The starting design is a nanobody that sits against the divalent-cation tolerance protein CutA, using all three of its binding loops (CDRs).

Target sequence: MKNIIIFITTGSKKEAEVIARDLVGKRLAACVSILPSVESVYTWKGRIQASKECLLIAKTEDRLFLKVEKAVKRLHSYECPEIVAFQLSKGSADYMRWIKESTGD

Starting nanobody: QVQLVESGGGLVQAGGSLRLSCAASGFISPRAARYWYRQAPGKEREWVAAIFGVDSYTEYADSVKGRFTISRDNAKNTVYLQMNSLKPEDTAVYYCYVRLRGEYWGQGTQVTVSA

Folding the sequences together gives this model.
């Protein structure tokens, strides 16, 4: 069973909390961790900018990625939000099983 | 290029009502979260209300729950704050806010609630 983590970046902690509750409530993620303060450096309209953002780390099954993306895009304020996944190559067996039990129908 | 302009502030007696409006110029996605903040003299700016996503899910600070209602009209690019049962402690400058890639604040509108 393939499990993934999904990184999602939001501009505000309140939006991060809404997205996290939505994903867990819909069983699209077993858990969403919120890092409430990251500083992001990027180019926007030709200028380097730094801004404070929140990083969500959603733990879920690989098969649910497109459903997670769709749910996030209904709530996310950015036109092009960061929604990227990393495959979990290893994990403790009971934790990996818990993810499967906590996701899906 | 987004500019936000608040209106509807004023002087009202305790127990009264006001409706604030925040008109935006420039494009804001219909799903973008919209926020109201306020700042009383000598205090830090504090969050009041927010409306999220295409389904217009709302949240409120505990101090205003049941008295204030945030709403929006995406066709008019406008967000509203209906404030009922106003108290002197609601006296503040009220700001609307949107966070896209950048942060956008309105200029603020003064609300004064007399005893």
């Amino acid at each position: 069973m393939k499990n993934i983590i999904i990184f999602i970046t939001t501009g505000s902690k309140k939006e991060a909390e809404v997205i996290a509750r939505d994903l867990v409530g819909k069983r699209l993620a077993a858990c969403v961790s919120i890092l409430p303060s990251v500083e992001s450096v990027y180019t926007w309209k030709g200028r380097i900018q730094a801004s404070k953002e929140c990083l969500l780390i959603a733990k879920t099954e690989d098969r649910l990625f497109l459903k997670v993306e769709k749910a996030v895009k209904r709530l996310h304020s950015y036109e092009c939000p960061e929604i990227v996944a990393f495959q979990l190559s290893k994990g403790s067996a009971d934790y990996m099983r818990w993810i499967k039990e906590s996701t899906g129908d | 290029q987004v500019q936000l302009v608040e209106s509807g502030g004023g002087l009202v007696q305790a127990g009264g009502s006001l409706r604030l409006s925040c008109a935006a110029s420039g494009f804001i996605s219909p799903r973008a979260a919209r926020y109201w903040y306020r700042q009383a003299p000598g205090k830090e700016r504090e969050w009041v209300a927010a409306i999220f996503g295409v389904d217009s899910y709302t949240e409120y600070a505990d101090s205003v729950k049941g008295r204030f209602t945030i709403s929006r009209d995406n066709a008019k690019n406008t967000v509203y704050l209906q404030m009922n049962s106003l108290k002197p402690e609601d006296t503040a400058v009220y700001y609307c806010y949107v966070r896209l890639r950048g942060e956008y604040w309105g200029q603020g509108t003064q609300v004064t609630v007399s005893a």

Numbering runs sequentially along each chain rather than following an antibody scheme. All structures and binding outcomes here come from a model; none has been measured.

In CDR1, the nanobody's R31, A32 and A33 meet the target's K73–Y78 stretch, while Y35 reaches target S12 and K14, the latter also touched by framework W47. In CDR2, F52 rests on a target helix, and V54, D55 and E59 engage target R74 and R21. In CDR3, R99 and R101 hydrogen-bond to the target's backbone.

Every change is made in the nanobody. Each mutant is built from, and compared with, the best design so far, called the incumbent.

## Mutant 1: position 101

What does R101->Q in CDR3 do?

Prediction: It greatly weakens binding. R101 lies against target Y78 and hydrogen-bonds to the backbone of target C80. With glutamine, the model cannot place the nanobody reliably. Glutamine can still donate hydrogen bonds, so the missing ingredient may be arginine's reach, charge or flat guanidinium tip.

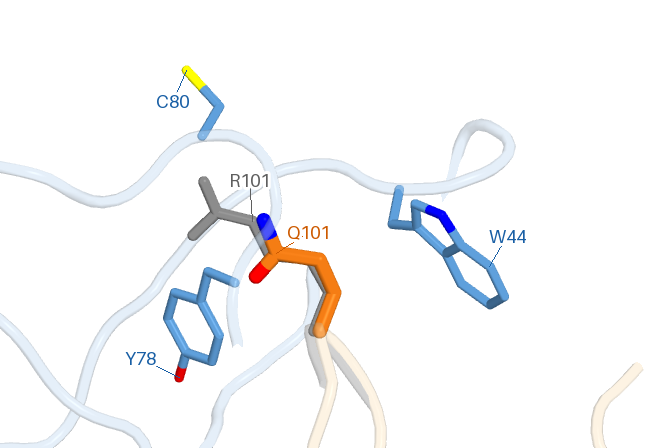
R101->Q near target W44, Y78 and C80, with the old side chain in gray, the new one in orange and target residues in blue. In every panel, a dashed line is a polar contact in that particular model; some don't hold up in repeat predictions, and the text doesn't count them.

## Mutant 2: positions 35, 55 and 100

How does Y35->D/D55->Q/L100->M, one change in each CDR, fare?

Prediction: This is a much poorer binder, with no dependable pose. In the incumbent, Y35 hydrogen-bonds to target S12 and leans on K14, D55 forms a salt bridge with target R74, and L100 grazes target S77 and Y78. The mutant removes both a ring and the charge needed for that bridge, but the effects cannot be separated.

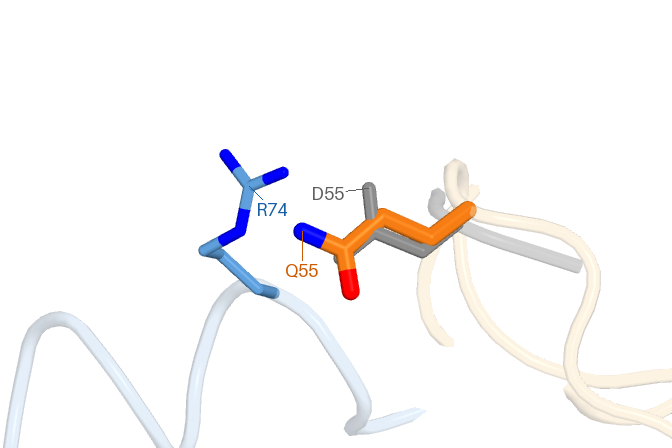
D55->Q beside target R74, overlaid on the incumbent's pose.

## Mutant 3: position 101

What follows from R101->V in CDR3?

Prediction: Binding becomes far less likely, and the model settles on no clear complex. Valine's short hydrocarbon side chain cannot replace arginine's hydrogen bond to target C80 and probably covers less of target Y78.

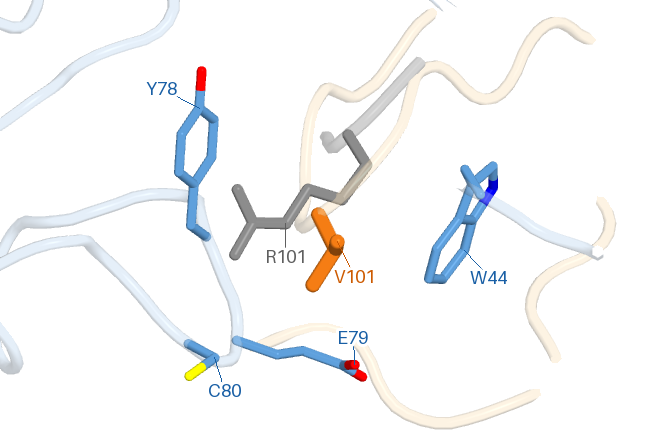
R101->V with target W44, Y78, E79 and C80.

## Mutant 4: position 100

What is the effect of L100->I in CDR3?

Prediction: Affinity is expected to fall sharply, and the pose becomes uncertain. L100 only brushes target S77 and Y78, so its contacts do not explain the loss. Isoleucine branches closer to the backbone, which might disturb the loop's shape.

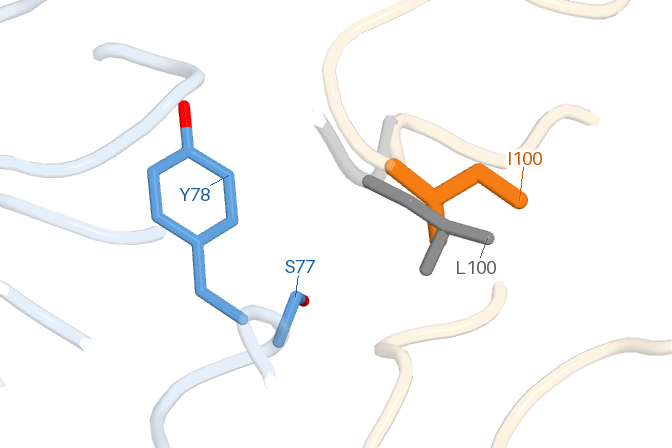
L100->I beside target S77 and Y78.

## Mutant 5: positions 29, 100 and 101

What happens with S29->R/L100->R/R101->Y, in CDR1 and CDR3?

Prediction: Binding is much weaker, with no trustworthy placement. S29 only skims target E79, and L100 is similarly peripheral, but R101 supplies the contacts with target Y78 and C80. Replacing it could be enough, given mutants 1 and 3, although the other changes may contribute.

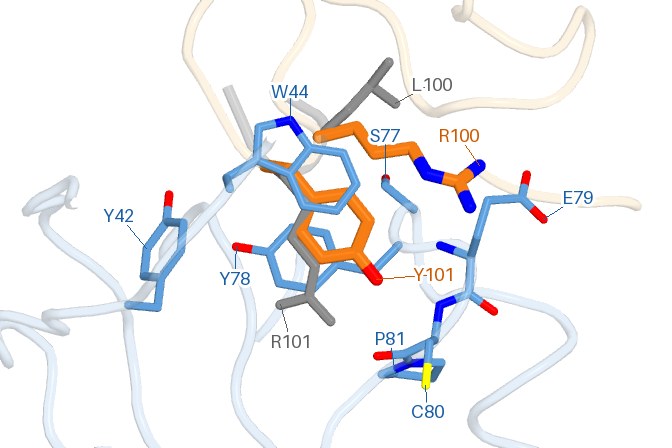
R101->Y and L100->R overlaid on the incumbent's pose, near target Y42, W44 and S77–P81.

## Mutant 6: position 102

How does G102->R in CDR3 fare?

Prediction: It strengthens binding. Glycine makes no consistent contact here, whereas arginine lies against W44 on a target strand. A long, positively charged side chain suits the electron-rich face of tryptophan, so this added contact plausibly explains the gain. The mutant becomes the incumbent.

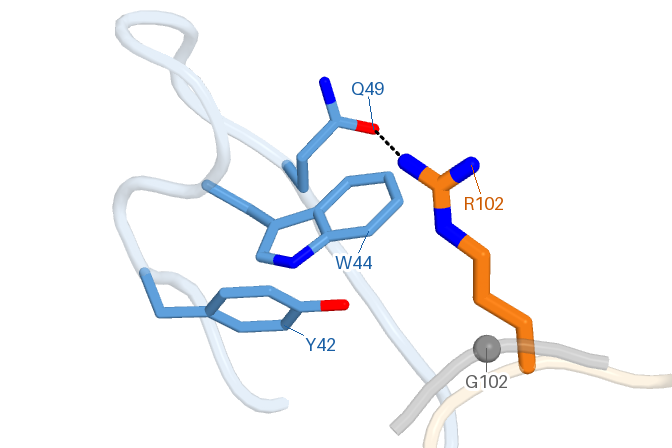
G102->R with target Y42, W44 and Q49.

## Mutant 7: position 31

What does R31->Q in CDR1 do?

Prediction: The mutant is a better binder. R31 hydrogen-bonds to the backbone of target K73, H76 and Y78. Glutamine keeps only the H76 bond, but also nestles against target R74. A neutral side chain may sit more comfortably beside the positive K73 and R74, outweighing the lost bonds. Q31 joins R102 in the incumbent.

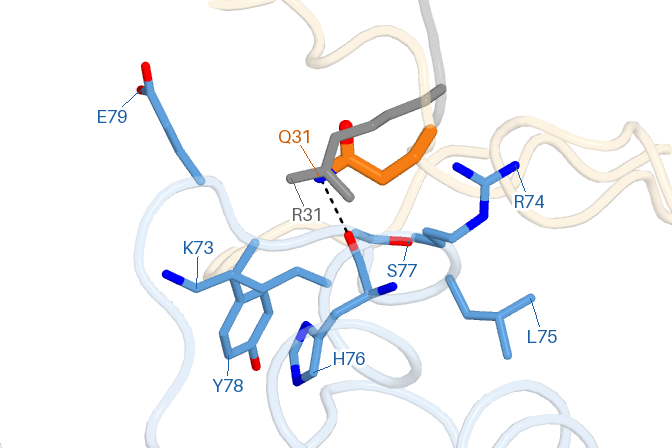
R31->Q along the target's K73–E79 stretch.

## Mutant 8: position 101

What follows from R101->I in CDR3?

Prediction: It markedly reduces affinity and leaves the docking unresolved. Isoleucine offers more hydrophobic surface than valine, yet its side chain likewise cannot hydrogen-bond to target C80. Hydrophobic bulk beside target Y78 appears to be no substitute for arginine.

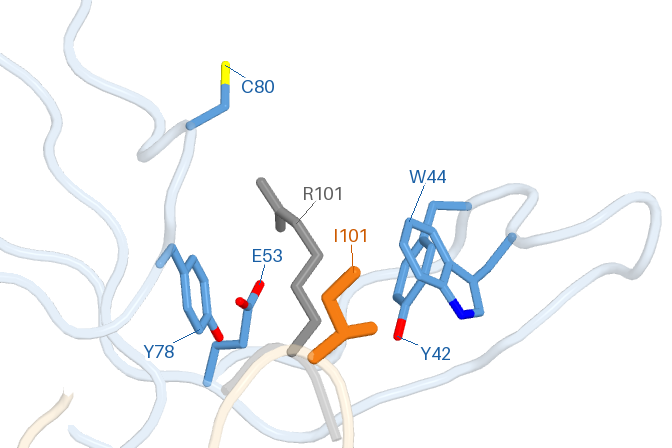
R101->I among target Y42, W44, E53, Y78 and C80.

## Mutant 9: position 52

What is the effect of F52->R in CDR2?

Prediction: The nanobody is far less likely to bind, and no reliable pose emerges. F52 covers K14, E15 and V18 on the target helix. Arginine could in principle pair with E15, but the patch seems to favor a nonpolar ring against V18 and the hydrocarbon portions of K14 and E15.

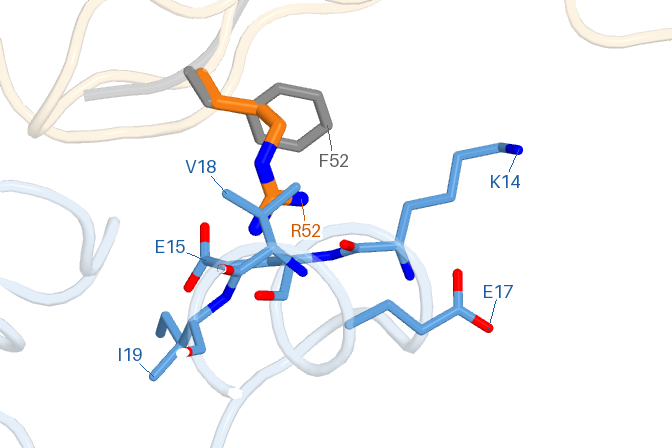
F52->R overlaid on the incumbent's pose, beside target K14, E15, E17, V18 and I19.

## Mutant 10: positions 29, 35 and 99

What happens with S29->A/Y35->F/R99->G, in CDR1 and CDR3?

Prediction: Binding weakens greatly. A29 loses serine's faint touch on target S77 and E79. F35 rests on target K14 and E15 but lacks the hydroxyl that bonded to S12. G99 gives up arginine's hydrogen bonds to the backbone of target G11 and K52, merely grazing G11 and S77.

Elsewhere, the nanobody's F52, Y97 and R101 pick up target L75, S12 and Y42, respectively. However, F52 leaves target K14, and Q31 and V54 lose their bonds to target H76 and R74. New packing seems not to compensate for lost hydrogen bonds, though no single change can be blamed.

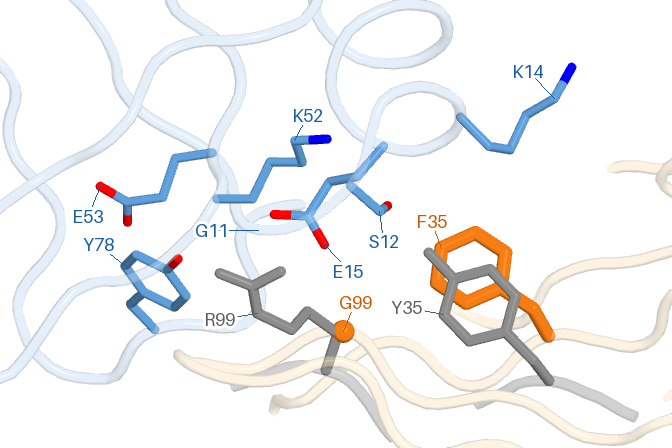
R99->G and Y35->F with target G11, S12, K14, E15, K52, E53 and Y78.

## Mutant 11: position 35

How does Y35->L in CDR1 fare?

Prediction: It is a far poorer binder, which the model cannot position with any certainty. Leucine lacks both the hydroxyl that bonds to target S12 and the ring that lies on K14. This isolated change suggests that tyrosine matters, without showing which feature matters more.

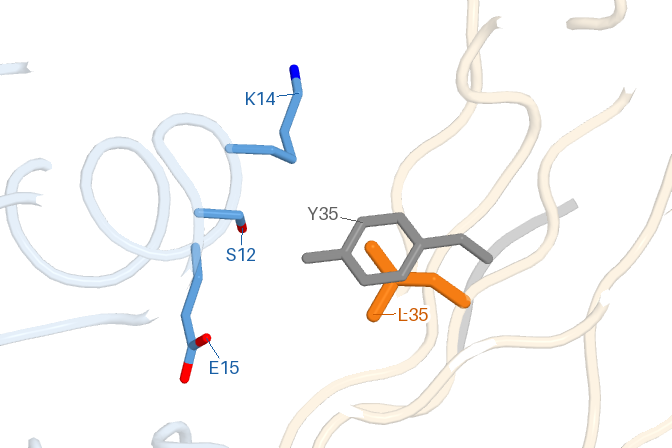
Y35->L beside target S12, K14 and E15.

## Mutant 12: positions 35, 52 and 101

What does Y35->H/F52->P/R101->K, spanning all three CDRs, do?

Prediction: Affinity drops steeply, and no convincing complex forms. Histidine has less reach than tyrosine toward target S12, and proline lacks the aromatic face that covers target K14, E15 and V18. Lysine keeps the charge near target Y78 and C80 but loses the guanidinium. With these changes combined, whether lysine alone would serve remains open.

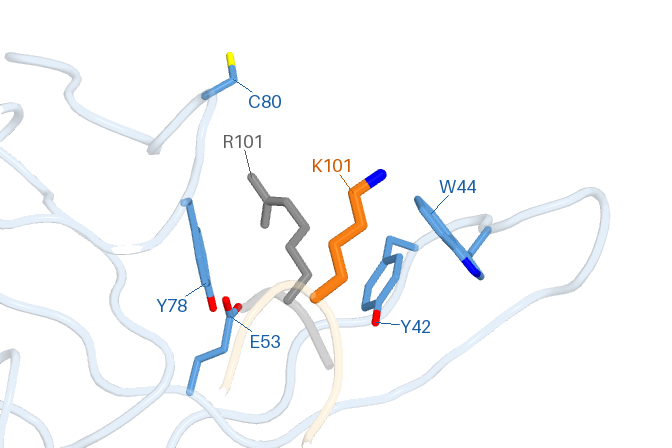
R101->K overlaid on the incumbent's pose, near target Y42, W44, E53, Y78 and C80.

## Mutant 13: positions 29, 57 and 99

What follows from S29->P/Y57->I/R99->N, one change in each CDR?

Prediction: Together they enhance affinity. P29 skims target S77 and E79, as serine did. Y57 rested on target V18, whereas I57 only brushes V18 and L75. N99 stays against target G11 and keeps the hydrogen bond to its backbone, but drops the one to K52.

Meanwhile, the nanobody's R101 trades its bond to target C80 for contact with Y42 and E53. The smaller, neutral N99 may let R101 settle there, and proline may stiffen CDR1, but neither is tested alone. All three changes pass into the incumbent.

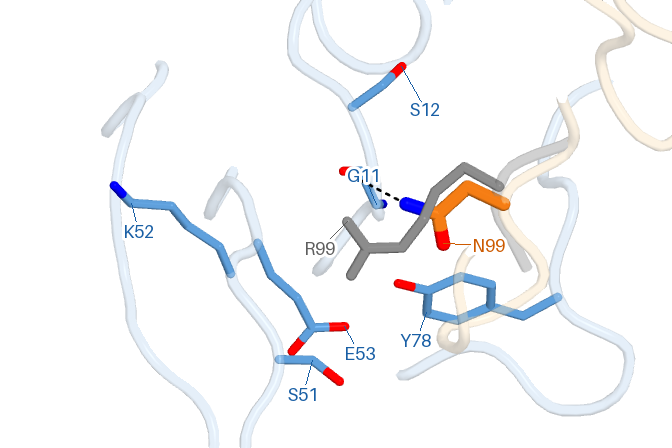
R99->N with target G11, S12, S51, K52, E53 and Y78.

## Mutant 14: position 100

What is the effect of L100->Y in CDR3?

Prediction: Binding is much less likely. L100 now sits against target S77, while tyrosine leans on Y78 instead. The nanobody's Q31 exchanges target R74 and its H76 bond for S77, and R101 loses target Y42. I57 and E59 gain contact with target L75 and V18, respectively, apparently too little to compensate. Since isoleucine also fares badly here, leucine's particular shape may matter more than size alone.

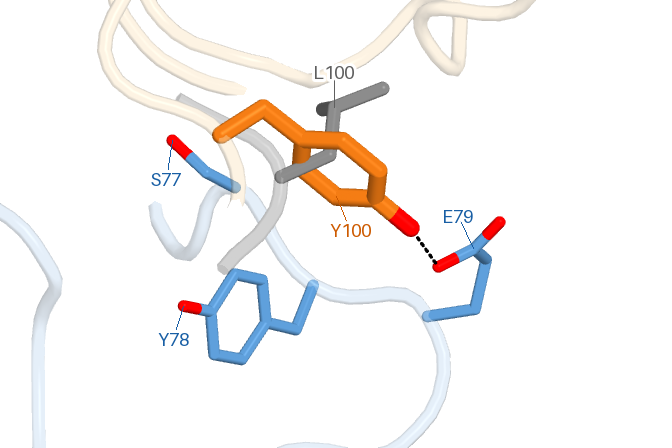
L100->Y beside target S77, Y78 and E79.

## Mutant 15: position 53

What happens with G53->V in CDR2?

Prediction: It severely weakens binding. Glycine lies just within reach of target R74 and L75. Valine makes firmer contact with L75, but the nanobody's Q31 loses target R74 and H76, and A32 loses target S77. The added side chain may nudge CDR1 out of place.

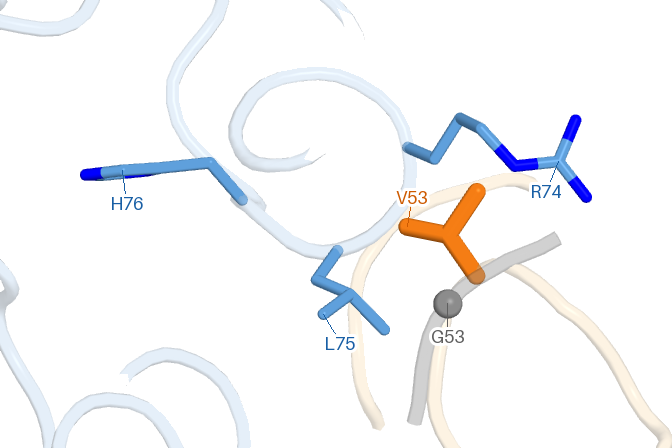
G53->V next to target R74, L75 and H76.

## Mutant 16: positions 52, 100 and 102

How does F52->A/L100->A/R102->Y, in CDR2 and CDR3, fare?

Prediction: The result is a much poorer binder with no well-defined pose. The alanines remove most of the side chains that meet target K14, E15, V18 and S77. Tyrosine could stack on target W44 but lacks arginine's charge. Each change's share of the loss is unknown.

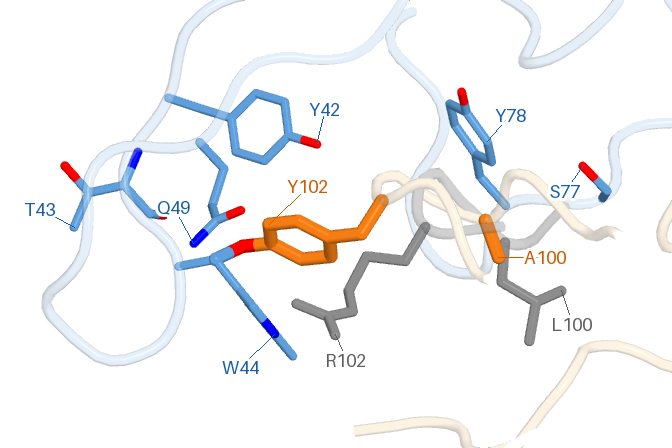
R102->Y and L100->A with target Y42, T43, W44, Q49, S77 and Y78.

## Mutant 17: position 53

What does G53->Y in CDR2 do?

Prediction: Affinity is greatly reduced. Tyrosine loses glycine's light touch on target R74 and L75 and finds no lasting partner. The nanobody's Q31 gains a bond to the backbone of target Y78, and E59 meets target V18. But Q31 leaves target R74, F52 leaves target K14, and V54 loses its backbone bond to R74. As with valine, neighboring contacts suffer, suggesting that this position needs glycine's small size or backbone freedom.

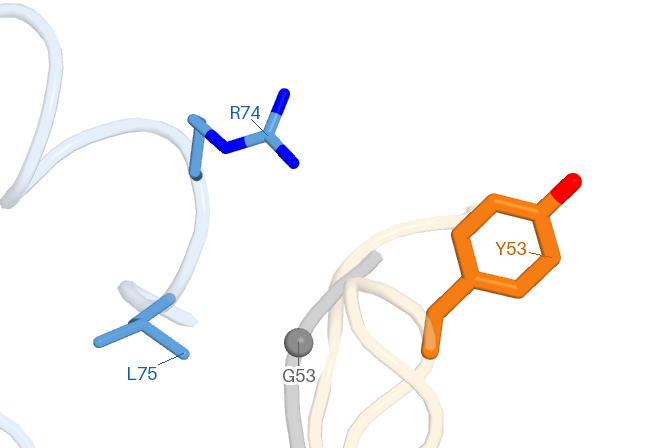
G53->Y beside target R74 and L75.

## What CutA wants from a binder

The best design is mutant 13, which carries S29->P/R31->Q/Y57->I/R99->N/G102->R. It is a far better predicted binder than the start, and the model is confident of its interface.

Final nanobody: QVQLVESGGGLVQAGGSLRLSCAASGFIPPQAARYWYRQAPGKEREWVAAIFGVDSITEYADSVKGRFTISRDNAKNTVYLQMNSLKPEDTAVYYCYVNLRREYWGQGTQVTVSA

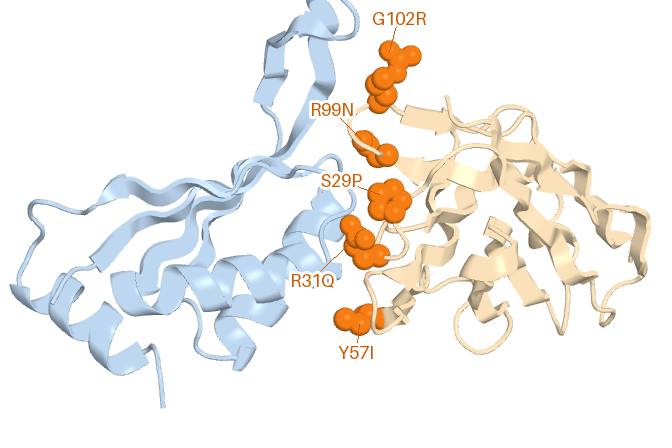
The whole final complex, with the target in pale blue, the nanobody in pale orange and side chains that differ from the start as orange spheres.

The predictions favor arginines at nanobody positions 101 and 102, facing the target's aromatic residues. In the final model, R101 lies against target Y42, E53 and Y78, forms a salt bridge with E53 and makes a backbone hydrogen bond to S51. R102 rests on target W44.

Against the target's S12–V18 region, they favor the nanobody's aromatic Y35 and F52, with a hydroxyl at 35 to reach S12. Near target R74 and H76, neutral Q31 is preferred to arginine. N99 retains the bond to target G11, but is supported only in combination with P29 and I57.

The final model also uses the nanobody's acidic D55 and E59 for salt bridges to target R74 and R21, and the backbones of A33 and V54 for hydrogen bonds to target S77 and R74. F27, A32 and W47 add packing against target E79, S77 and K14, respectively. None of these positions is tested individually.

The predictions argue against glutamine or branched hydrophobic residues at 101, leucine at 35, arginine at 52 and added bulk at 53. They favor keeping G53 and L100, whose modest contacts understate how much their replacement can disturb the modelled interface.